Computed optimization of a nanobody against octopus profilin

The target was profilin from octopus, a member of a family of small proteins that bind actin and help control its assembly. The sequence used may be one domain of the protein.

Target sequence: MHDIVFVPIGYLTKTVAWKKWLHHVVKKLRNWELKEGAIVCKNGNVIAVSHQFHINMNEFKEIICCFVYQDVEMVSLMGITYCIKSISDSQLVAFNGKHYLIVSQTESMFIFFKCTTRLKSILVADWLKKTAQKIQERHY

The binder was a nanobody of 116 residues, numbered sequentially along the chain.

Starting binder sequence: EVQLVESGGGLVQAGGSLRLFCAASGFPLSRSDVAWLRQAPGKRREWVALILSDGITYYADSVKDRFTISRDNAKNTVSLQMNSLKPEDTAIYFCARAQIGLKPLWGQGTQVTVSS

Backbone model:
């Protein structure tokens, strides 16, 4: 279950490699009802999306700040407000009444996923936490 | 053993300037993301400025163009230059650091009071 992840390499193909990786993950984890995902650099540039994704700069700044001070109750993405259910140094989990938003970070990027059920959000969050750690260890 | 200590707060007249410092001991700030936050009486704590370990900076809309965050790795400090201060900037200012694999760390705060 845990380690289907090879991480992309090669600067010139970075966006294509991450887009392929993201598509593969969404397809493989379909039984976890993973809705959509995105990979965003810490500077706000979107590296890859599995679906239409737009984050405005104020939302992005708020997400970064959640990880820094962690005394936050709410976060917004694409104009939708989520209640934060848990947050750590590397991951936040939030819920908006319909979808769970799961965000993990590495030193260089954020990885976003959405899913629909609480049980599936726990599985996705655990998997993504471990996957982000492997990405971090490879210094991407 | 590891600490963040804020300094540089005080009383200033509106339109004036102050420079706050966040000094780290027991660990290098160079690998950390650092934020300045503030809490005014009766209000929730809000973020003010952010500097990432790679030097990218972000500001809250309420302070953009007036405040500047900067990092001095040689002195192991992050500073906040606050210009054109307004009475609504009156608050306790905190620095906080985050780094993957480490617990969040907060300073004790420094009071800034802007008189009209």
């Amino acid at each position: 279950m845990h380690d289907i992840v090879f991480v992309p390499i090669g600067y010139l193909t970075k966006t294509v490699a991450w887009k392929k990786w993201l598509h593969h993950v969404v397809k493989k984890l379909r039984n976890w009802e993973l809705k959509e995902g995105a990979i965003v650099c810490k500077n706000g540039n979107v590296i890859a999306v599995s679906h239409q994704f737009h984050i405005n700069m104020n939302e992005f700044k708020e997400i970064i700040c959640c990880f820094v001070y962690q005394d936050v109750e709410m976060v917004s993405l694409m104009g939708i407000t989520y209640c934060i259910k848990s947050i750590s140094d590397s991951q936040l989990v939030a819920f908006n009444g319909k979808h769970y938003l799961i965000v993990s970070q590495t030193e260089s990027m954020f990885i976003f996923f959405k899913c629909t059920t609480r049980l599936k959000s726990i599985l996705v969050a655990d998997w993504l936490k471990k996957t982000a750690q492997k990405i971090q260890e490879r210094h991407y | 053993e590891v600490q963040l200590v804020e300094s540089g707060g005080g009383l200033v007249q509106a339109g004036g300037s102050l420079r706050l410092f966040c000094a780290a001991s027991g660990f290098p700030l160079s690998r950390s993301d650092v934020a300045w936050l503030r809490q005014a009486p009766g209000k929730r704590r809000e973020w003010v400025a952010l500097i990432l370990s790679d030097g990218i900076t972000y500001y809250a809309d309420s302070v953009k163009d007036r405040f500047t965050i900067s990092r001095d790795n040689a002195k192991n400090t992050v500073s906040l230059q606050m210009n054109s201060l307004k009475p609504e900037d009156t608050a306790i200012y905190f620095c906080a650091r985050a780094q993957i694999g480490l617990k969040p760390l907060w300073g004790q705060g420094t009071q800034v009071t802007v008189s009209s």

The structures and outcomes below are all computed, not measured: they are likely but unverified predictions of a structural model.

The site on profilin combined a helical face (F60, K61, I64, C65, V68 and Y69) with nearby loops and a strand (K42, N43, Q70, D89, Q105, T106 and E107). It was therefore greasy in the middle, with polar and charged groups around it. In the starting model, binder Y58 lay against target F60, K61 and I64, and its side chain hydrogen-bonded to the backbone of K42 and N43. Binder A35 and A98 rested on V68, I100 on Q105, T106 and E107, and P104 on Q70. The backbone of binder G101 hydrogen-bonded to D89. Each step below was compared with the template, the best design up to that point.

Step 1. The substitutions were A98M, Q99K and I100S, all in CDR3. Predicted affinity fell sharply, and the template was kept. A98 had rested on target V68 and I100 on Q105, T106 and E107, but the model could not settle on a placement for the variant. Replacing greasy I100 with small, polar serine probably removed useful packing, although the three changes were not separated.

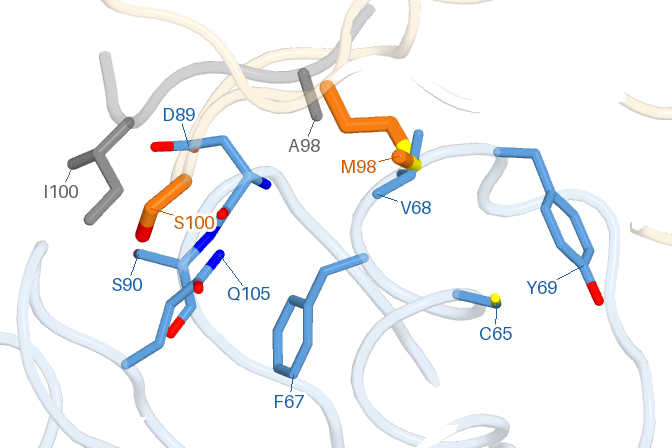
Close-up of A98M and I100S, laid onto the earlier design's pose, near target V68, D89 and Q105; old side chains are gray, new ones orange and target residues blue. Dashes in these pictures mark polar contacts in a single prediction; the text follows the consensus of the predictions, so the two can differ.

Step 2. R31Y, A35P and G101D were introduced together. Predicted binding was greatly reduced, so the template stood. Binder R31 had only grazed target E107, A35 had touched V68, and the backbone of G101 had bonded to D89. No reliable bound arrangement emerged for the variant. G101D placed a negative charge near acidic D89, a likely source of repulsion, but the other two changes may also have contributed.

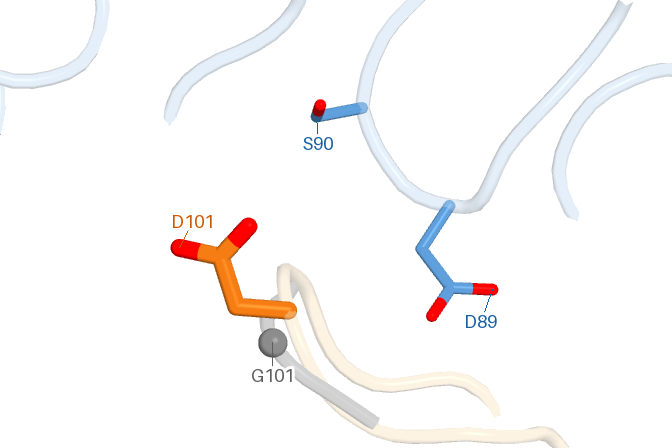
Close-up of G101D near target D89 and S90.

Step 3. A35Q in CDR1 was combined with R97K in CDR3. The pair was expected to reduce affinity by a large margin, and the template did not change. Both original side chains had met target V68, R97 only lightly, and the new pose was too uncertain to read. Glutamine probably suited this greasy neighborhood less well than alanine, though R97K was not tested apart from it.

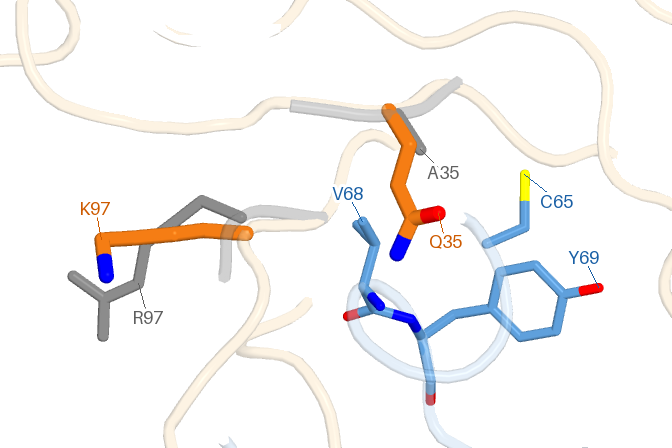
Close-up of A35Q and R97K, laid onto the earlier design's pose, near target C65, V68 and Y69.

Step 4. D33F and Y59F were the next substitutions. Predicted affinity dropped steeply, and the template was retained. Binder D33 had lightly touched target K42 and V68, while Y59 had bonded to K61 through its backbone. The model offered no dependable pose for the pair. D33F removed a negative charge near positive K42, which may have hurt. The lost Y59 hydroxyl had no recorded target contact to explain an effect.

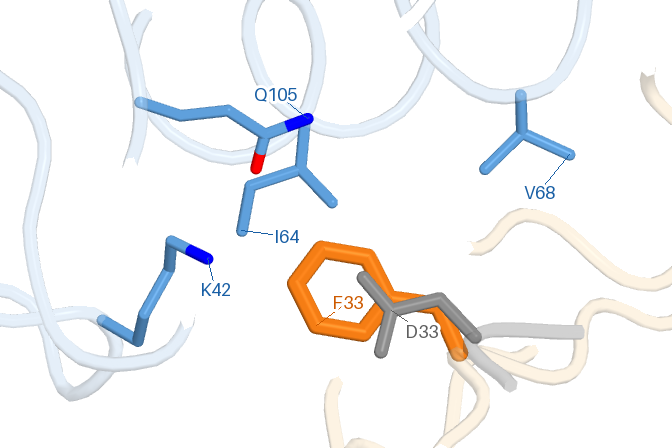
Close-up of D33F near target K42, I64, V68 and Q105.

Step 5. A98M was paired with P104A. Predicted binding was reduced, plainly but less severely than in the preceding steps, and the template remained. M98 reached both F67 and V68 on the target, whereas A104 kept only light contact with V68 and Q70 in place of proline's packing on Q70. The smaller side chain at 104 may have cost more than methionine gained, but the pair was not separated.

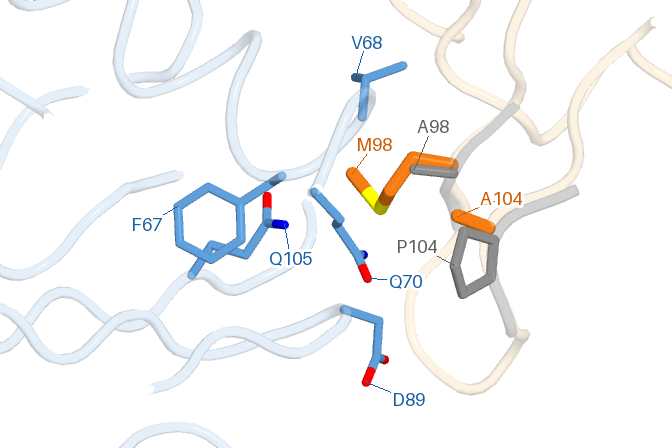
Close-up of A98M and P104A near target F67, V68, Q70 and D89.

Step 6. A35L and G101A were made together. Predicted affinity fell by a wide margin, leaving the template in place. The listed contacts do not explain this: L35 touched C65 as well as V68, A101 kept its backbone bond to D89, and Y58 gained packing on N43. Crowding by the larger side chains is possible, but the contacts do not show it.

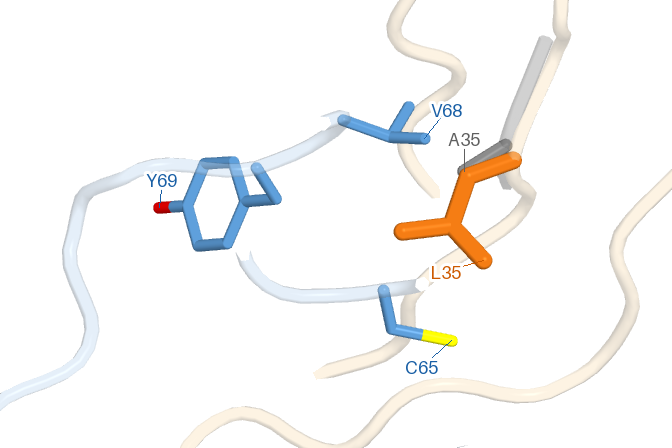
Close-up of A35L near target C65, V68 and Y69.

Step 7. R97L, I100F and G101Q changed three CDR3 positions. The set was expected to reduce affinity strongly, and it was not carried forward. I100 had packed on target Q105, T106 and E107, and the backbone of G101 had bonded to D89; the variant's placement was too unsure to show what replaced them. G101Q added a sizeable side chain where glycine had none, so crowding is a plausible cause, though not an isolated one.

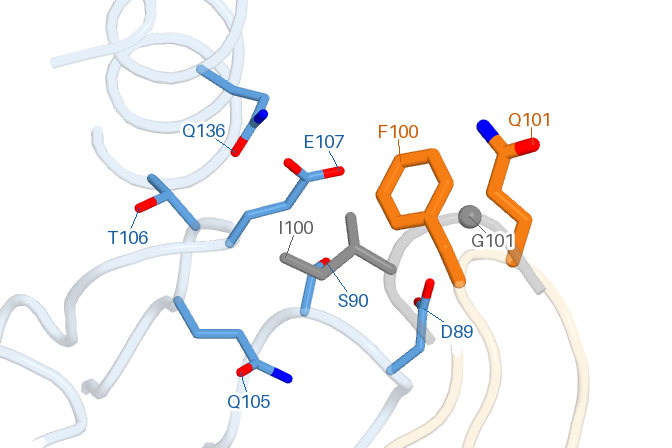
Close-up of I100F and G101Q near target D89, Q105, T106 and E107.

Step 8. D33L was joined by Y58K. Predicted binding was much reduced, and the template held. Y58 had filled the space beside target F60, K61 and I64 while bonding to the backbone of K42 and N43; D33 had made only light contact. No trustworthy pose was found for the variant. Lysine lacks tyrosine's aromatic ring and brings a positive charge close to K42 and K61, a likely mismatch.

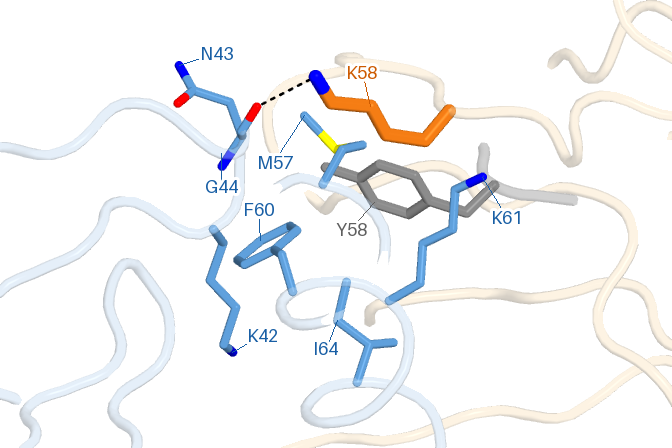
Close-up of Y58K near target K42, N43, F60, K61 and I64.

Step 9. The substitutions were D54V in CDR2 and I100K in CDR3. Predicted binding was improved, and the pair was carried into the template. K100 gave up isoleucine's packing on Q105, T106 and E107 for light contact with D89, while P104 gained packing on Y69. Position 54 had no steady target contact before or after. Lysine's positive charge near acidic D89 may have helped, but D54V could equally account for the gain.

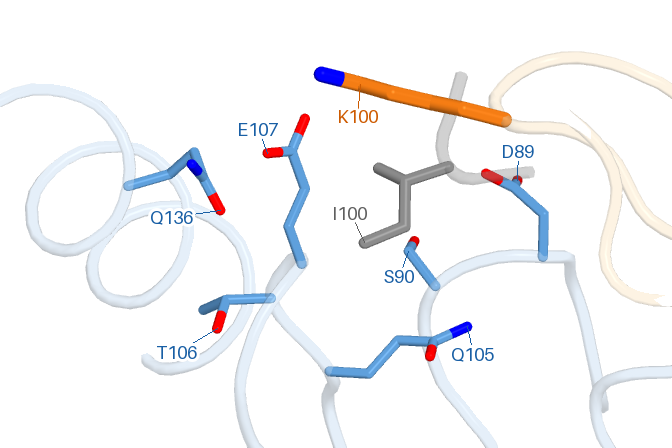
Close-up of I100K near target D89, Q105, T106, E107 and Q136.

Step 10. A98N, L102Q and P104V were added to that template. The combination was expected to enhance affinity and became the new template. A98 had only packed on V68. The N98 side chain bonded to the backbone of F67 and D89, and N98 also formed a backbone-to-backbone bond with V68. V104 kept proline's contacts with Y69 and Q70, and Q102 still only grazed D89. The polar amide at 98 probably contributed, although the three changes were not separated.

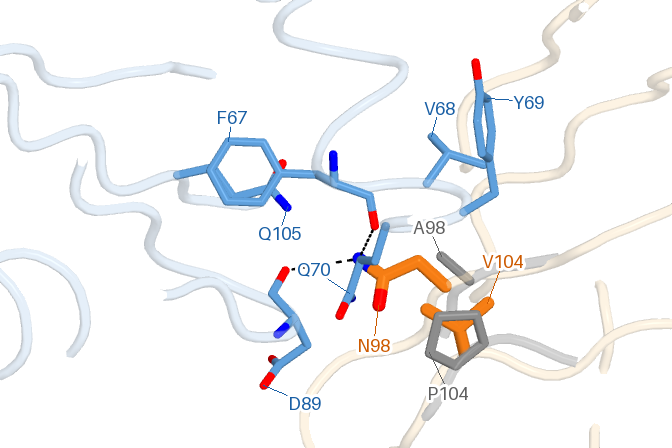
Close-up of A98N and P104V near target F67, V68, Y69, Q70 and D89.

Step 11. L50I, Y58F and K100G were tried together. Predicted affinity fell heavily, and the template was unchanged. F58 still packed on F60, K61 and I64 but lost contact with M57 and the bonds to the backbone of K42 and N43. I50 no longer touched V68, and N98 lost its packing on F67 and its bond to D89. The missing tyrosine hydroxyl is a likely part of the loss, though not a proven sole cause.

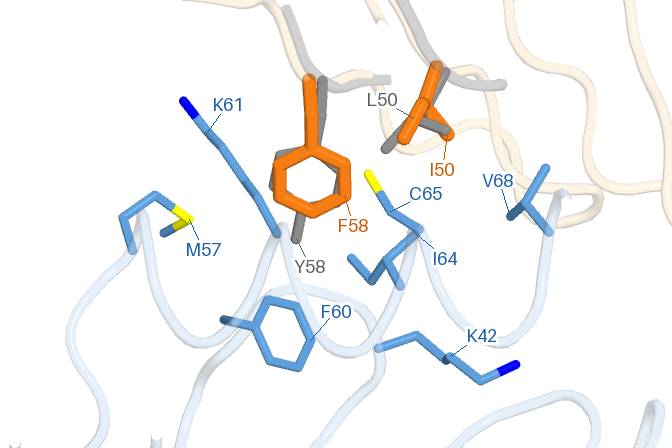
Close-up of L50I and Y58F near target K42, F60, K61, I64 and C65.

Step 12. D33I, V54Y and N98V were the substitutions. Predicted binding was sharply reduced, and the template stayed. D33 had packed on V68, V54 on E107, and N98 had bonded to F67, V68 and D89. The variant's pose could not be assigned with confidence. Valine's side chain cannot hydrogen-bond as asparagine's does, which probably mattered at 98, but the three effects remain entangled.

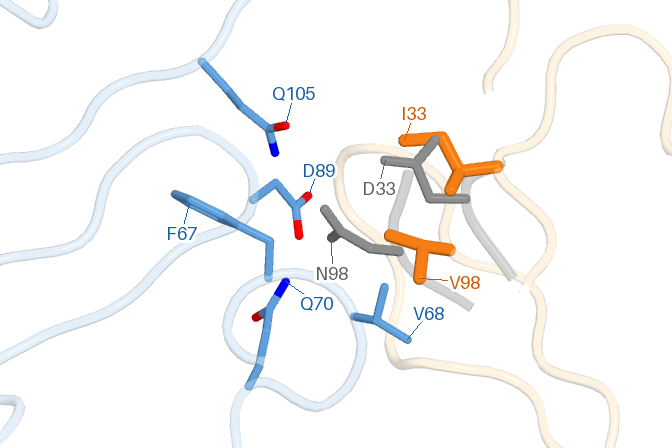
Close-up of D33I and N98V near target F67, V68, Q70 and D89.

Step 13. S53N accompanied N98Y. The pair was expected to reduce affinity greatly, so neither change was kept. Y98 still packed on V68 and D89 and bonded to the D89 backbone, but the bonds to F67 and V68 were gone. New contacts by Y58 and D61 did not offset this in the prediction. Tyrosine's bulk may have displaced the compact arrangement made by asparagine; S53 had only grazed E107.

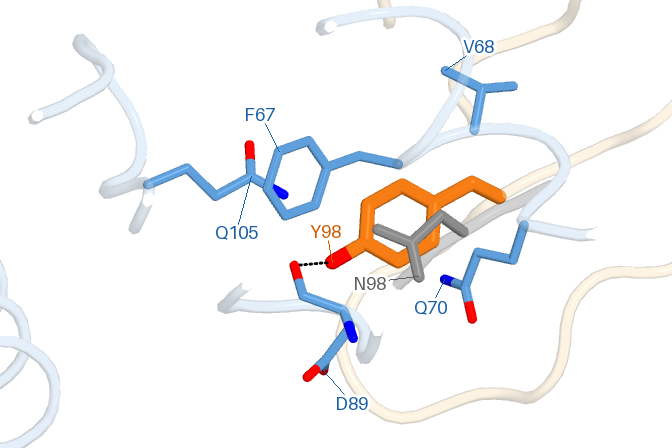
Close-up of N98Y near target F67, V68, Q70 and D89.

Step 14. L50I returned, this time with K100L. Predicted affinity rose, and both substitutions entered the template. L100 packed on S90, Q105, T106 and Q136, where K100 had made only light contact. R31 gained a salt bridge with E107, while I50 kept I64 but lost C65 and V68. The greasy leucine's broader packing is the likelier source of the gain, though L50I was not tested alone.

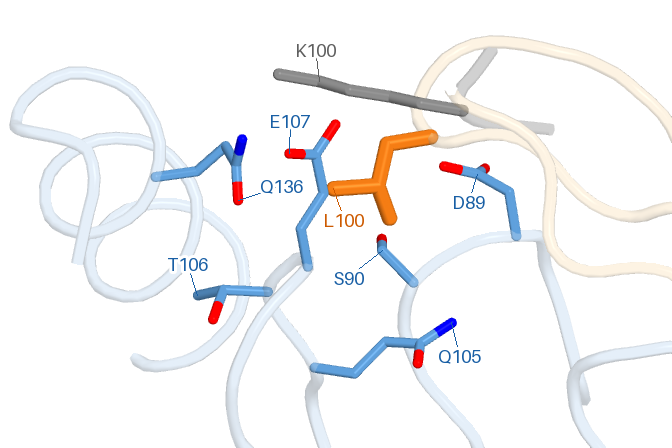
Close-up of K100L near target S90, Q105, T106, E107 and Q136.

Step 15. Y58Q, L100K and G101N were combined. Predicted binding was strongly reduced, and the template was retained. Q58 kept K61 and I64 but lost M57, F60 and the bonds to K42 and N43. K100 gave up most of leucine's packing, and the R31 salt bridge disappeared, while N101 kept its backbone bond to D89. Losing the aromatic ring at 58 probably contributed, but the step did not isolate it.

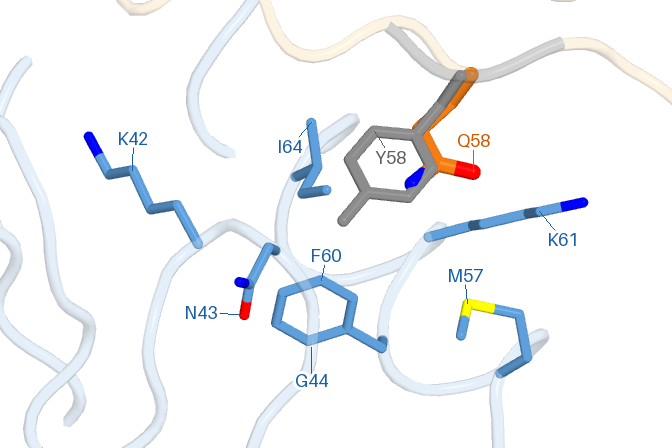
Close-up of Y58Q near target K42, N43, M57, F60, K61 and I64.

The best design overall was the template from step 14. It differed from the start by L50I, D54V, A98N, I100L, L102Q and P104V, and its predicted affinity was far higher.

Final binder sequence: EVQLVESGGGLVQAGGSLRLFCAASGFPLSRSDVAWLRQAPGKRREWVAIILSVGITYYADSVKDRFTISRDNAKNTVSLQMNSLKPEDTAIYFCARNQLGQKVLWGQGTQVTVSS

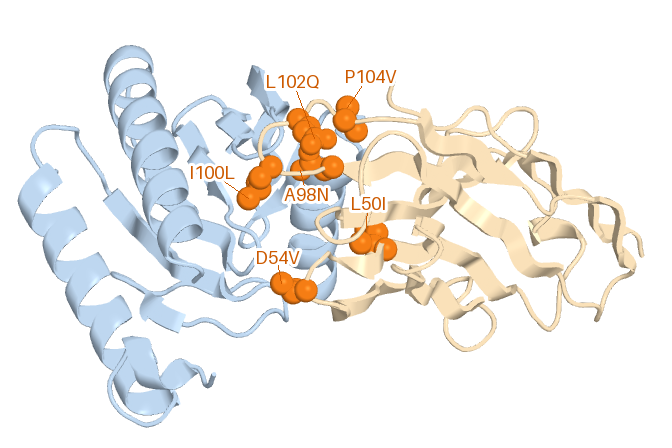
The whole final complex, with the target in pale blue, the binder in pale orange and the side chains that differ from the start as orange spheres.

The predictions favor a binder that covers profilin's greasy helical face while bonding to the exposed backbone around it. Position 58 appears to need tyrosine, which offers both an aromatic ring for F60 and I64 and a hydroxyl for the K42–N43 backbone; lysine, phenylalanine and glutamine all appeared in losing combinations. Position 98 favored asparagine, compact and polar, over methionine, valine or tyrosine. At position 100, leucine gave the broadest packing in the best design. Lysine was also part of an improvement, so a greasy side chain there is a preference, not a rule.

Small residues were best left at 35 and 101, and aspartate at 33, since every replacement tried there accompanied a loss, though never alone. Valine at 104 kept the contacts with Y69 and Q70, whereas alanine there weakened them. Isoleucine at 50 appeared in both a losing and a winning combination, so its own effect remains open, as do those of D54V and L102Q. The main things to avoid are losing tyrosine's ring or hydroxyl at 58, and adding bulk at 98 at the expense of its hydrogen bonds.